# Changing a nanobody against mannose-6-phosphate isomerase

The target is a cupin-superfamily mannose-6-phosphate isomerase from Bacillota.

Target sequence: MKINNIFDITGTKFPAGRLTRVMVGPGAPIEAEGFVMGYVTIFPQGSVPLHLHHQEEVYVILRGNGKIHVNDETADIKAGDYIYIDSDSTHLLENTSNEDMIMLFCYSPKGIVEHWQEELEGK

Starting nanobody, numbered sequentially rather than by an antibody scheme: EVQLVESGGGLVQPGRSLTLSCAASGSISSIPIMGWYRQAPGKQRELVAAIAGDQTYYADSVKGRFTISRDNAKNSIYLQMNSLRPEDTALYYCARPVPRSRPGGYWGQGTQVTVSS

Modelled complex:
């Protein structure tokens, strides 16, 4: 059994206006065989920018309101909503409010998130 | 529904440029994500570029060479392809991205791009 606390993770602040704390995954405080999990604070008007990957993913909205775009679908989302994002789906999450959004993600299979490094460098 | 028609393909030499166009039969201003896909012979169709508002996505194989743009007033999506390579040879489609649960959805005839000496 391994126990860590989310708030002991420094995290990475992205130019798109979010702070991502990877809890489980490669180089995270806990490594798992099959999946990656993170805790994301999306600042007012911040986002998880448009991207896709082969991993299937779930977002769980723990606090706040915003918009999610997955492929040809768009929805307003709020605390308590969870969103399944199929493999190879284009997706974009926006915090359209003046308060922080808190989102938990889980994706599988595990992998390196190389687009995060490019995003940090300004692309 | 809105129909999408691709054009601007052709035979070009390596290092040259092409601009692909996608004409919609109706308004595209309410469609959140538009994309360009390509399919080479014997390969699966792949997303090459996507645009959502002012945000863009590019596959690693085309970053820095291709530029997607969108003109809602003209109901059109464009793909500027610079520094073309033989491996860019494919049939190119514009589409709304669709979930895997709806395969075979909204594909037009496409426009052929052939890059060869």
């Amino acid at each position: 059994m391994k126990i860590n606390n989310i708030f002991d993770i420094t995290g990475t602040k992205f130019p798109a206006g979010r702070l991502t704390r990877v809890m489980v995954g490669p180089g995270a405080p806990i490594e798992a065989e099959g999946f990656v999990m993170g805790y994301v604070t999306i600042f007012p008007q911040g986002s998880v920018p448009l991207h896709l990957h082969h991993q299937e993913e779930v977002y769980v909205i723990l606090r706040g309101n915003g918009k999610i775009h997955v492929n040809d679908e768009t929805a307003d989302i709020k605390a308590g909503d969870y969103i399944y994002i199929d493999s190879d789906s284009t997706h974009l999450l926006e915090n359209t409010s003046n308060e922080d959004m808190i989102m938990l993600f889980c994706y599988s299979p595990k992998g390196i998130v190389e687009h995060w490094q490019e995003e940090l460098e300004g692309k | 529904e809105v129909q999408l028609v691709e054009s601007g393909g052709g035979l070009v030499q390596p290092g040259r440029s092409l601009t692909l166009s996608c004409a919609a039969s109706g308004s595209i201003s309410s469609i959140p994500i538009m994309g360009w896909y390509r399919q080479a012979p014997g390969k699966q169709r792949e997303l090459v570029a996507a645009i959502a508002g002012d945000q863009t996505y590019y596959a690693d194989s085309v970053k820095g060479r291709f530029t997607i743009s969108r003109d809602n007033a003209k109901n059109s999506i464009y793909l500027q392809m610079n520094s073309l390579r033989p491996e860019d040879t494919a049939l190119y489609y514009c589409a709304r991205p669709v979930p895997r649960s709806r395969p075979g959805g909204y594909w037009g005839q496409g426009t052929q791009v052939t890059v060869s000496s």

All structures and binding effects described here are predicted by computation, and none is an experimental measurement.

## P103L

Predicted affinity after P103L stands far above that of the starting design. Binder position 103 lies in CDR3, and neither proline nor leucine keeps a steady contact with the target. Elsewhere, binder I33 loses its packing against target T90, and binder L47 against target L52, so the contacts do not explain the gain. One possibility is that removing proline's backbone constraint lets the loop settle more favorably. This variant becomes the running best.

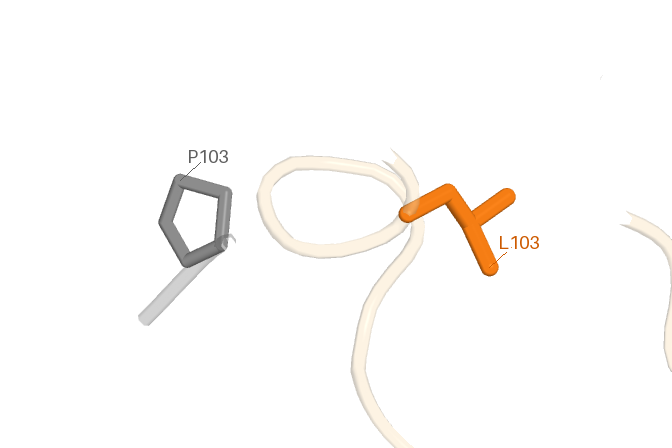
P103L, with the old binder laid onto the new pose, the old side chain gray and the new one orange; target residues, blue in close-ups, are too distant to appear here. Each close-up shows one of several predicted models, with close polar atoms joined by dashes; the text counts only contacts that most of the models share.

## P99H

Introduced into the running best, P99H produces a gain in predicted binding. The CDR3 proline only grazes target N71, whereas histidine rests against target D86 and forms a hydrogen bond with it. An imidazole ring can donate a hydrogen bond to a carboxylate, which proline cannot do. This pairing plausibly outweighs the packing lost between binder A52 and target L50 and between binder R100 and target D88. The change is carried forward.

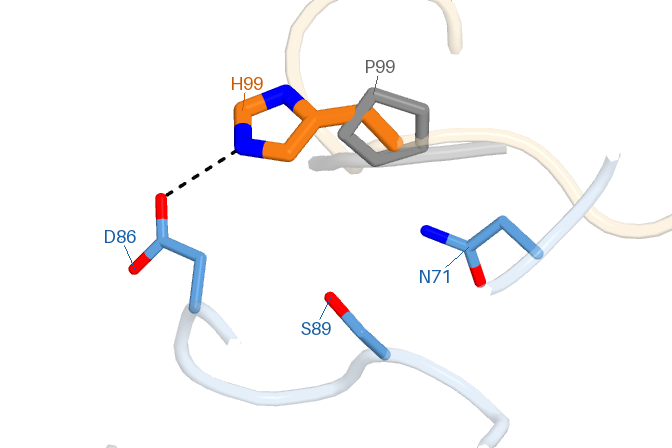
P99H, shown with target N71, D86 and S89.

## S30G

With S30G, predicted affinity for the target is roughly maintained. This CDR1 position has no lasting contact with the target as either serine or glycine, so removing the hydroxyl group appears to cost the interface nothing. The running best keeps S30.

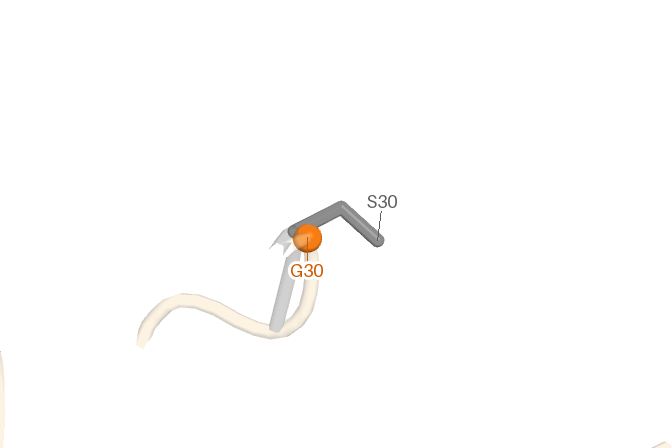
S30G, with no target residue near enough to be drawn.

## S29D/P97D/V98R/H99S

The S29D/P97D/V98R/H99S changes seem to hurt predicted binding severely. In the running best, binder P97 in CDR3 lies against target T90 and shares a backbone-to-backbone hydrogen bond with target D72. Binder V98 brushes target N71 and D72, binder H99 bonds to target D86, and S29 in CDR1 has no steady partner.

The variant cannot be placed reliably on the target, so its contacts are unknown. An aspartate at 97 could repel target D72, and serine at 99 may be too short to reach target D86, but no single change can be blamed. None is kept.

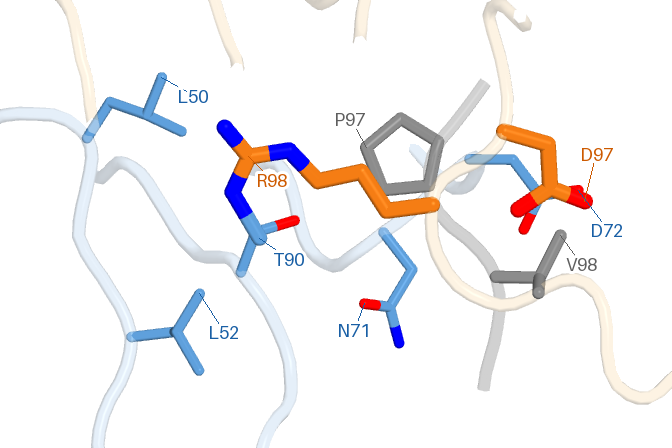
P97D and V98R, shown with target L50, L52, N71, D72 and T90.

## Q55F

As for Q55F, the binder is predicted to end up binding worse. Glutamine at this CDR2 position sits against target P49 and forms a hydrogen bond to the backbone of target L50. Phenylalanine spreads over target P49, L50 and L92, but has no polar group to supply that bond. The added hydrophobic contact apparently fails to compensate, and Q55 stays.

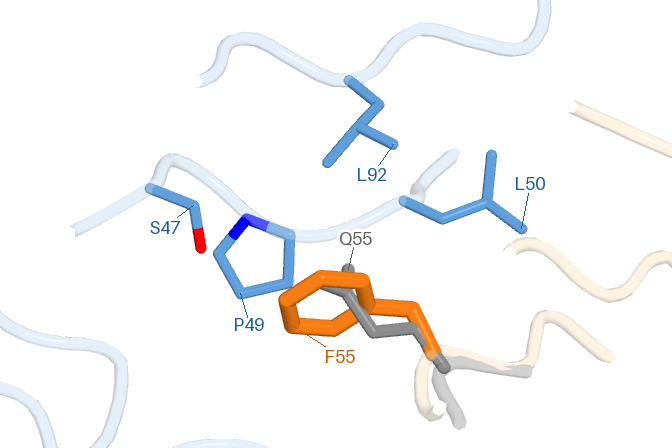
Q55F, shown with target S47, P49, L50 and L92.

## I33T

Computed affinity after I33T stands below that of the running best. The CDR1 isoleucine packs against target L50, while the smaller, more polar threonine only skims target N71. Binder P32 also loses its contact with target H69, and binder Q55 loses its hydrogen bond to the target backbone, although it gains packing on target L92. Binder D60 comes close to the similarly charged target E118. These scattered effects suggest that I33 helps seat the whole binder, and it is retained.

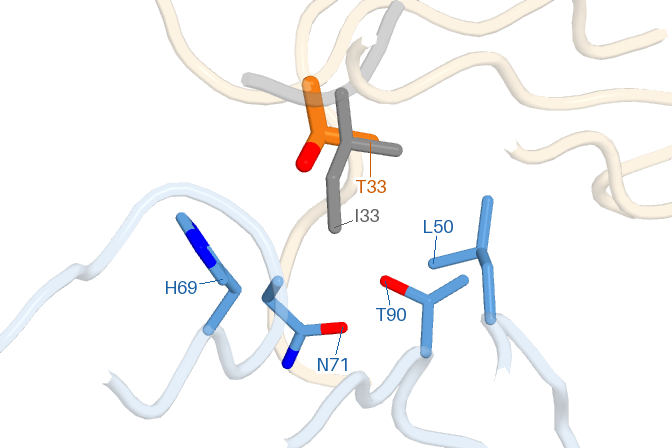
I33T, shown with target L50, H69, N71 and T90.

## P32I/P97D/H99S/G105L

Introduced into the running best, P32I/P97D/H99S/G105L produces a large loss in modelled binding. The changes replace the binder residues that meet target H69 (P32, in CDR1), target D72 and T90 (P97) and target D86 (H99). G105 in CDR3 has no stable contact. No dependable arrangement of the complex emerges. Replacing prolines and a glycine could reshape the loops as well as their contacts, but the effects cannot be separated. The running best is unchanged.

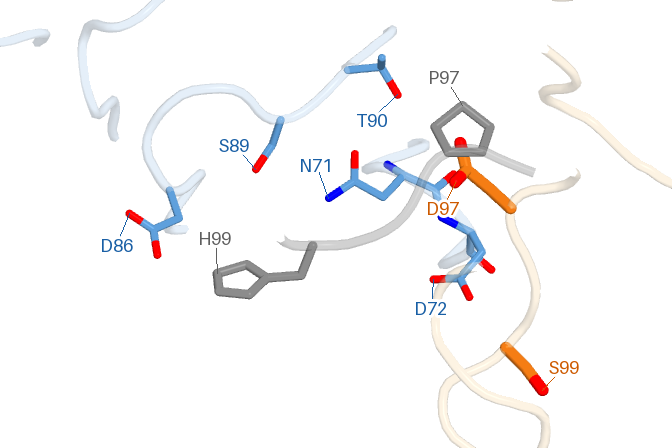
P97D and H99S, laid onto the earlier design's pose beside target N71, D72, D86, S89 and T90.

## T56V/Y57D/R96S/R100I

With T56V/Y57D/R96S/R100I, predicted affinity worsens sharply. Beforehand, binder Y57 in CDR2 covers target L50 and L52, and its neighbor T56 lightly touches target L50. In CDR3, R96 leans on target D72 and R100 forms a salt bridge with target D86.

The variant's position on the target is uncertain. It probably suffers from bringing a carboxylate toward the leucines, from removing positive charges beside the aspartates, or from both. The set is discarded.

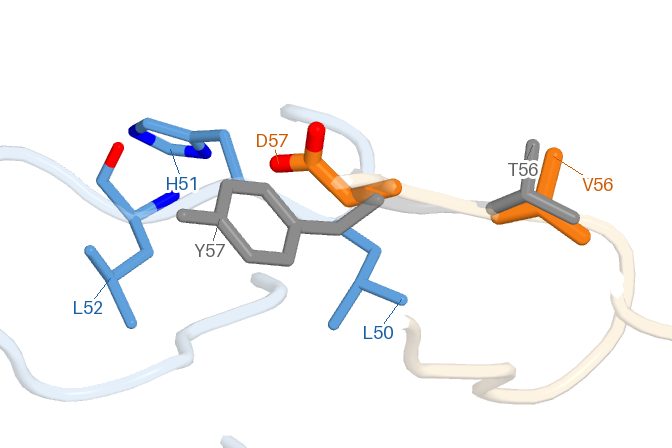
Y57D and T56V, laid onto the earlier design's pose beside target L50, H51 and L52.

## R96K

The R96K change seems to do essentially nothing to predicted binding. Lysine lies against target D72 just as arginine does. Both side chains are long and positively charged, which suggests that this CDR3 contact does not depend on arginine's guanidinium group. The running best keeps R96.

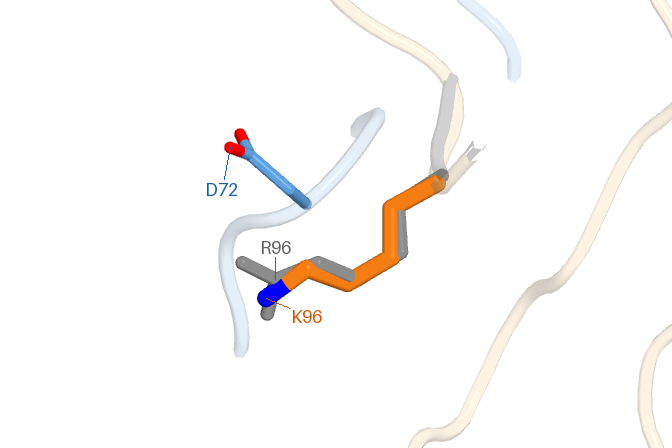
R96K, shown with target D72.

## P32I/A52L/P97H/H99S

As for P32I/A52L/P97H/H99S, the binder is expected to bind far worse. Binder P32, P97 and H99 are again replaced, now together with A52 in CDR2, which sits at the edge of contact with target L50 and L92. There is no trustworthy pose from which to read new contacts. Leucine might crowd the interface, and histidine at 97 lacks proline's rigidity. A large loss can evidently occur without an acid at 97, although its source is not isolated. These changes are dropped.

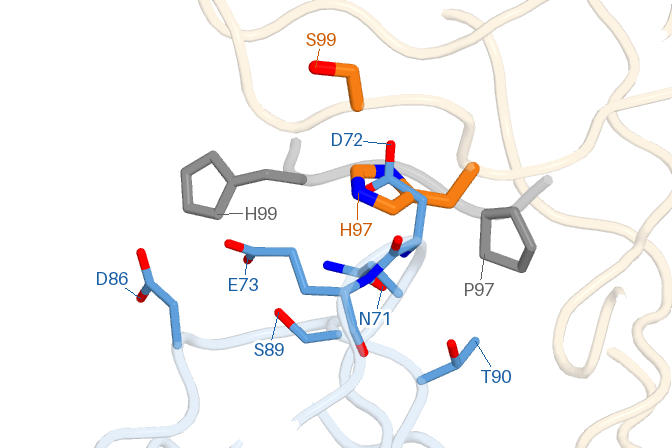
P97H and H99S, laid onto the earlier design's pose beside target N71, D72, E73, D86, S89 and T90.

## P32I/Q55N/V98K/H99S

Predicted affinity after P32I/Q55N/V98K/H99S stands far below that of the running best. Binder I32 preserves the contact with target H69, and binder K98, like valine, hardly reaches the target. Binder N55 rests on target P49 and L50 but lacks glutamine's hydrogen bond to the backbone. Binder S99 gives up target D86 and merely brushes target N71. The missing hydrogen bonds are a reasonable explanation, though each change's share is unknown. The variant is set aside.

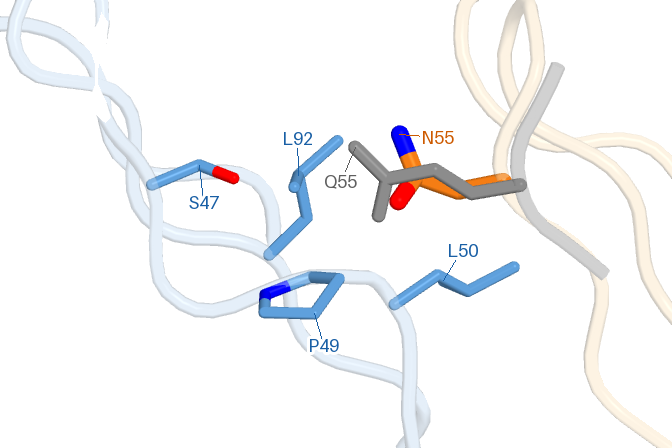
Q55N, shown with target S47, P49, L50 and L92.

## G53R/D54S/Q55N/Y57I

Introduced into the running best, G53R/D54S/Q55N/Y57I produces a gain in computed binding. All of these changes lie in CDR2. Binder position 53 still has no steady contact, while S54 comes just within reach of target P49 and L92. Binder N55 trades glutamine's packing on target P49 for packing on target L50, and here it keeps the hydrogen bond to that leucine's backbone. Binder I57 retains tyrosine's contacts with target L50 and L52 and adds target H51. Binder A52 also regains its packing against target L50.

The loop appears to fit this stretch of the target more closely, but the credit belongs to the group. Asparagine at 55 misses the hydrogen bond in the preceding variant, so its value probably depends on the surrounding residues. The whole set enters the running best.

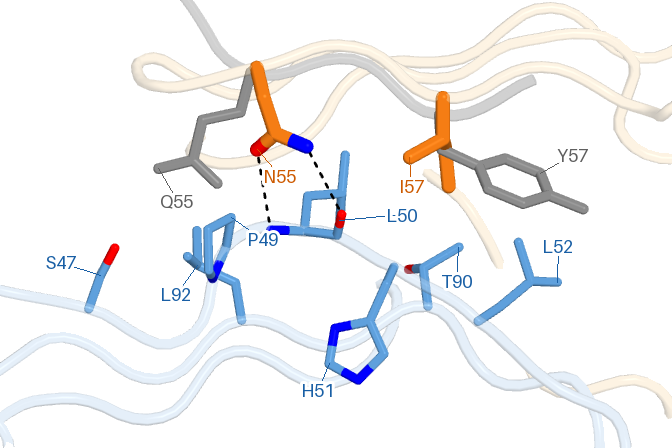
Y57I and Q55N, shown with target S47, P49, L50, H51, L52, T90 and L92.

## I57A

With I57A, modelled affinity for the target worsens greatly. Alanine still meets target L50 and H51 but no longer reaches target L52. Because this change is made alone, it shows that binder position 57 matters, most likely because a larger hydrophobic side chain buries more of the target's leucine surface. I57 stays.

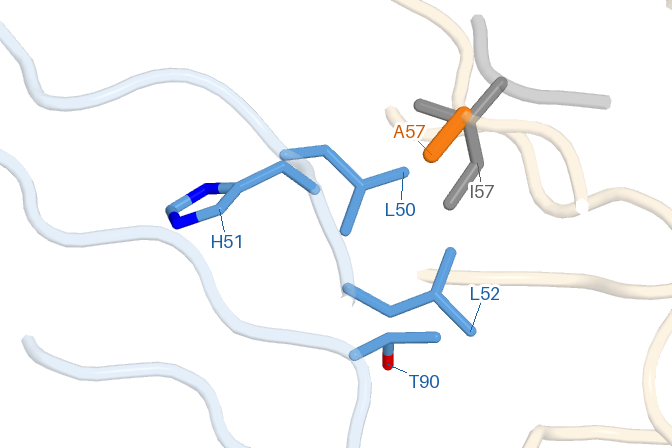
I57A, shown with target L50, H51, L52 and T90.

## I33N

The I33N change seems to hurt predicted binding badly. Asparagine forms a hydrogen bond to the backbone of target N71 but abandons isoleucine's packing against target L50. A polar group must shed water to form such a bond, so the net benefit can be small. Together with I33T, this points to a need for hydrophobic contact at binder position 33. The running best keeps isoleucine.

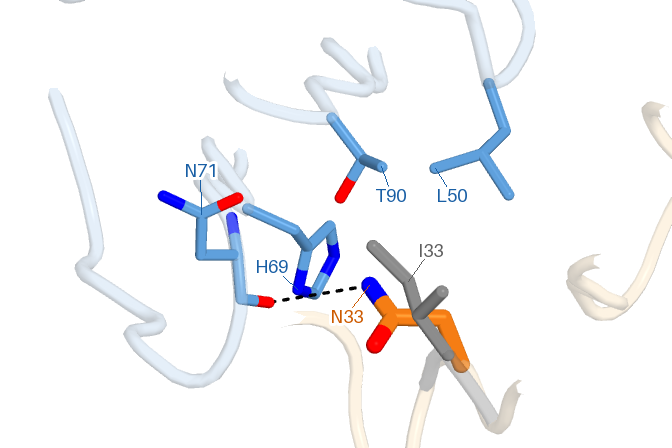
I33N, shown with target L50, H69, N71 and T90.

## N55Q/I57Y/V98L/H99P

As for N55Q/I57Y/V98L/H99P, the binder ends up with much weaker predicted binding. Apart from V98L, these changes restore starting residues. Binder Q55 bonds to target S47 and the backbone of target L50 while resting on target P49. Binder L98 packs against target D72, and binder P99 and P97 against target N71. Binder R100 gains a hydrogen bond to target S87, and binder K63 gains packing on target E118.

Against these additions, binder position 57 loses target H51, position 99 loses target D86, and binder A52 loses its packing on target L50. The lost contacts may be worth more than the new ones, in keeping with the earlier gains, though V98L could also contribute. The variant is not kept.

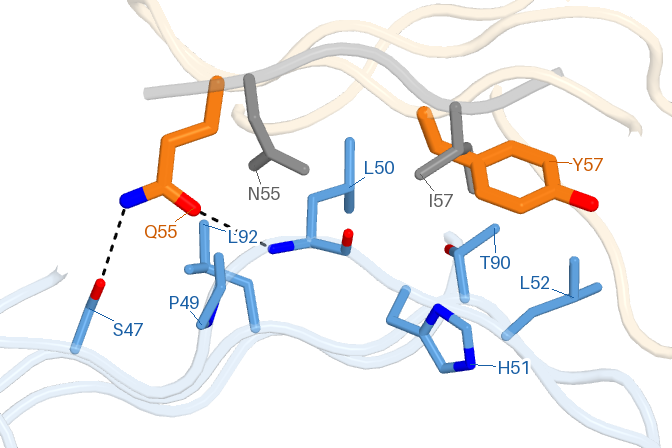
N55Q and I57Y, shown with target S47, P49, L50, H51, L52, T90 and L92.

## A50S/I51F/R96H/P97A

Expected affinity after A50S/I51F/R96H/P97A stands far below that of the running best. Binder A50 and I51 in CDR2 make only glancing contact with target L50 beforehand, while binder R96 and P97 both engage target D72. The variant has no well-defined placement on the target. Phenylalanine could distort CDR2, histidine largely removes a positive charge, and alanine may loosen CDR3, but these remain conjectures. None of the changes is adopted.

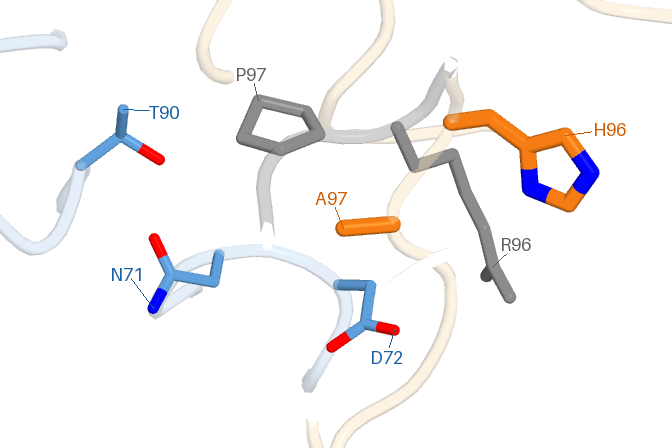
P97A and R96H, laid onto the earlier design's pose beside target N71, D72 and T90.

## G53R/D54S/Q55N/Y57I/P99H/P103L together

The best design overall carries these accumulated changes and is predicted to bind far better than the starting nanobody, with a confidently modelled interface.

Final sequence: EVQLVESGGGLVQPGRSLTLSCAASGSISSIPIMGWYRQAPGKQRELVAAIARSNTIYADSVKGRFTISRDNAKNSIYLQMNSLRPEDTALYYCARPVHRSRLGGYWGQGTQVTVSS

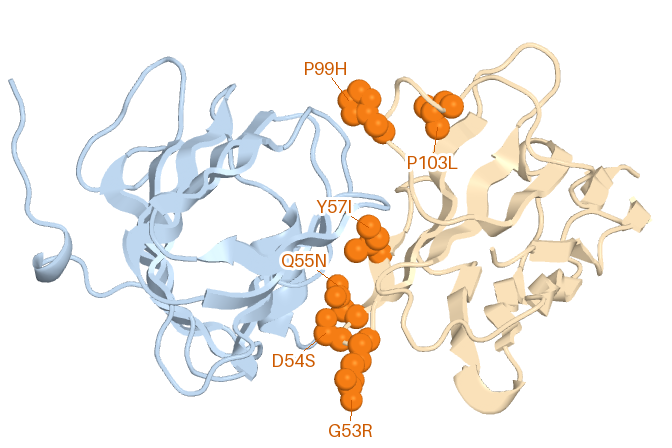
The final complex, with the target pale blue, the binder pale orange and the side chains that differ from the start as orange spheres.

## What this target wants from a binder

The predictions favor hydrophobic cover over the target's L50–L52 loop. Binder I33 and I57 have the clearest support from single changes, with A52 packing alongside them. At binder position 55, they favor an amide that can bond to the backbone of target L50, either glutamine or, in the remodelled CDR2, asparagine.

Around the target's aspartates, the favored designs supply positive charges and hydrogen-bond donors. Binder H99 and R100 engage target D86, while binder R96 and R102 engage target D72, and lysine serves about equally at 96. Binder P97 pairs its backbone with target D72, and binder P32 rests on target H69, although neither proline is changed alone. In the framework, K63 adds a salt bridge to target E118. Leucine is strongly preferred to proline at binder position 103 despite making no steady contact.

The predictions argue against polar residues at binder position 33, a side chain as small as alanine at 57, and trading the hydrogen bond at 55 for aromatic bulk. They also counsel caution with combined changes that remove binder P97 or H99, since every such variant loses heavily in predicted binding.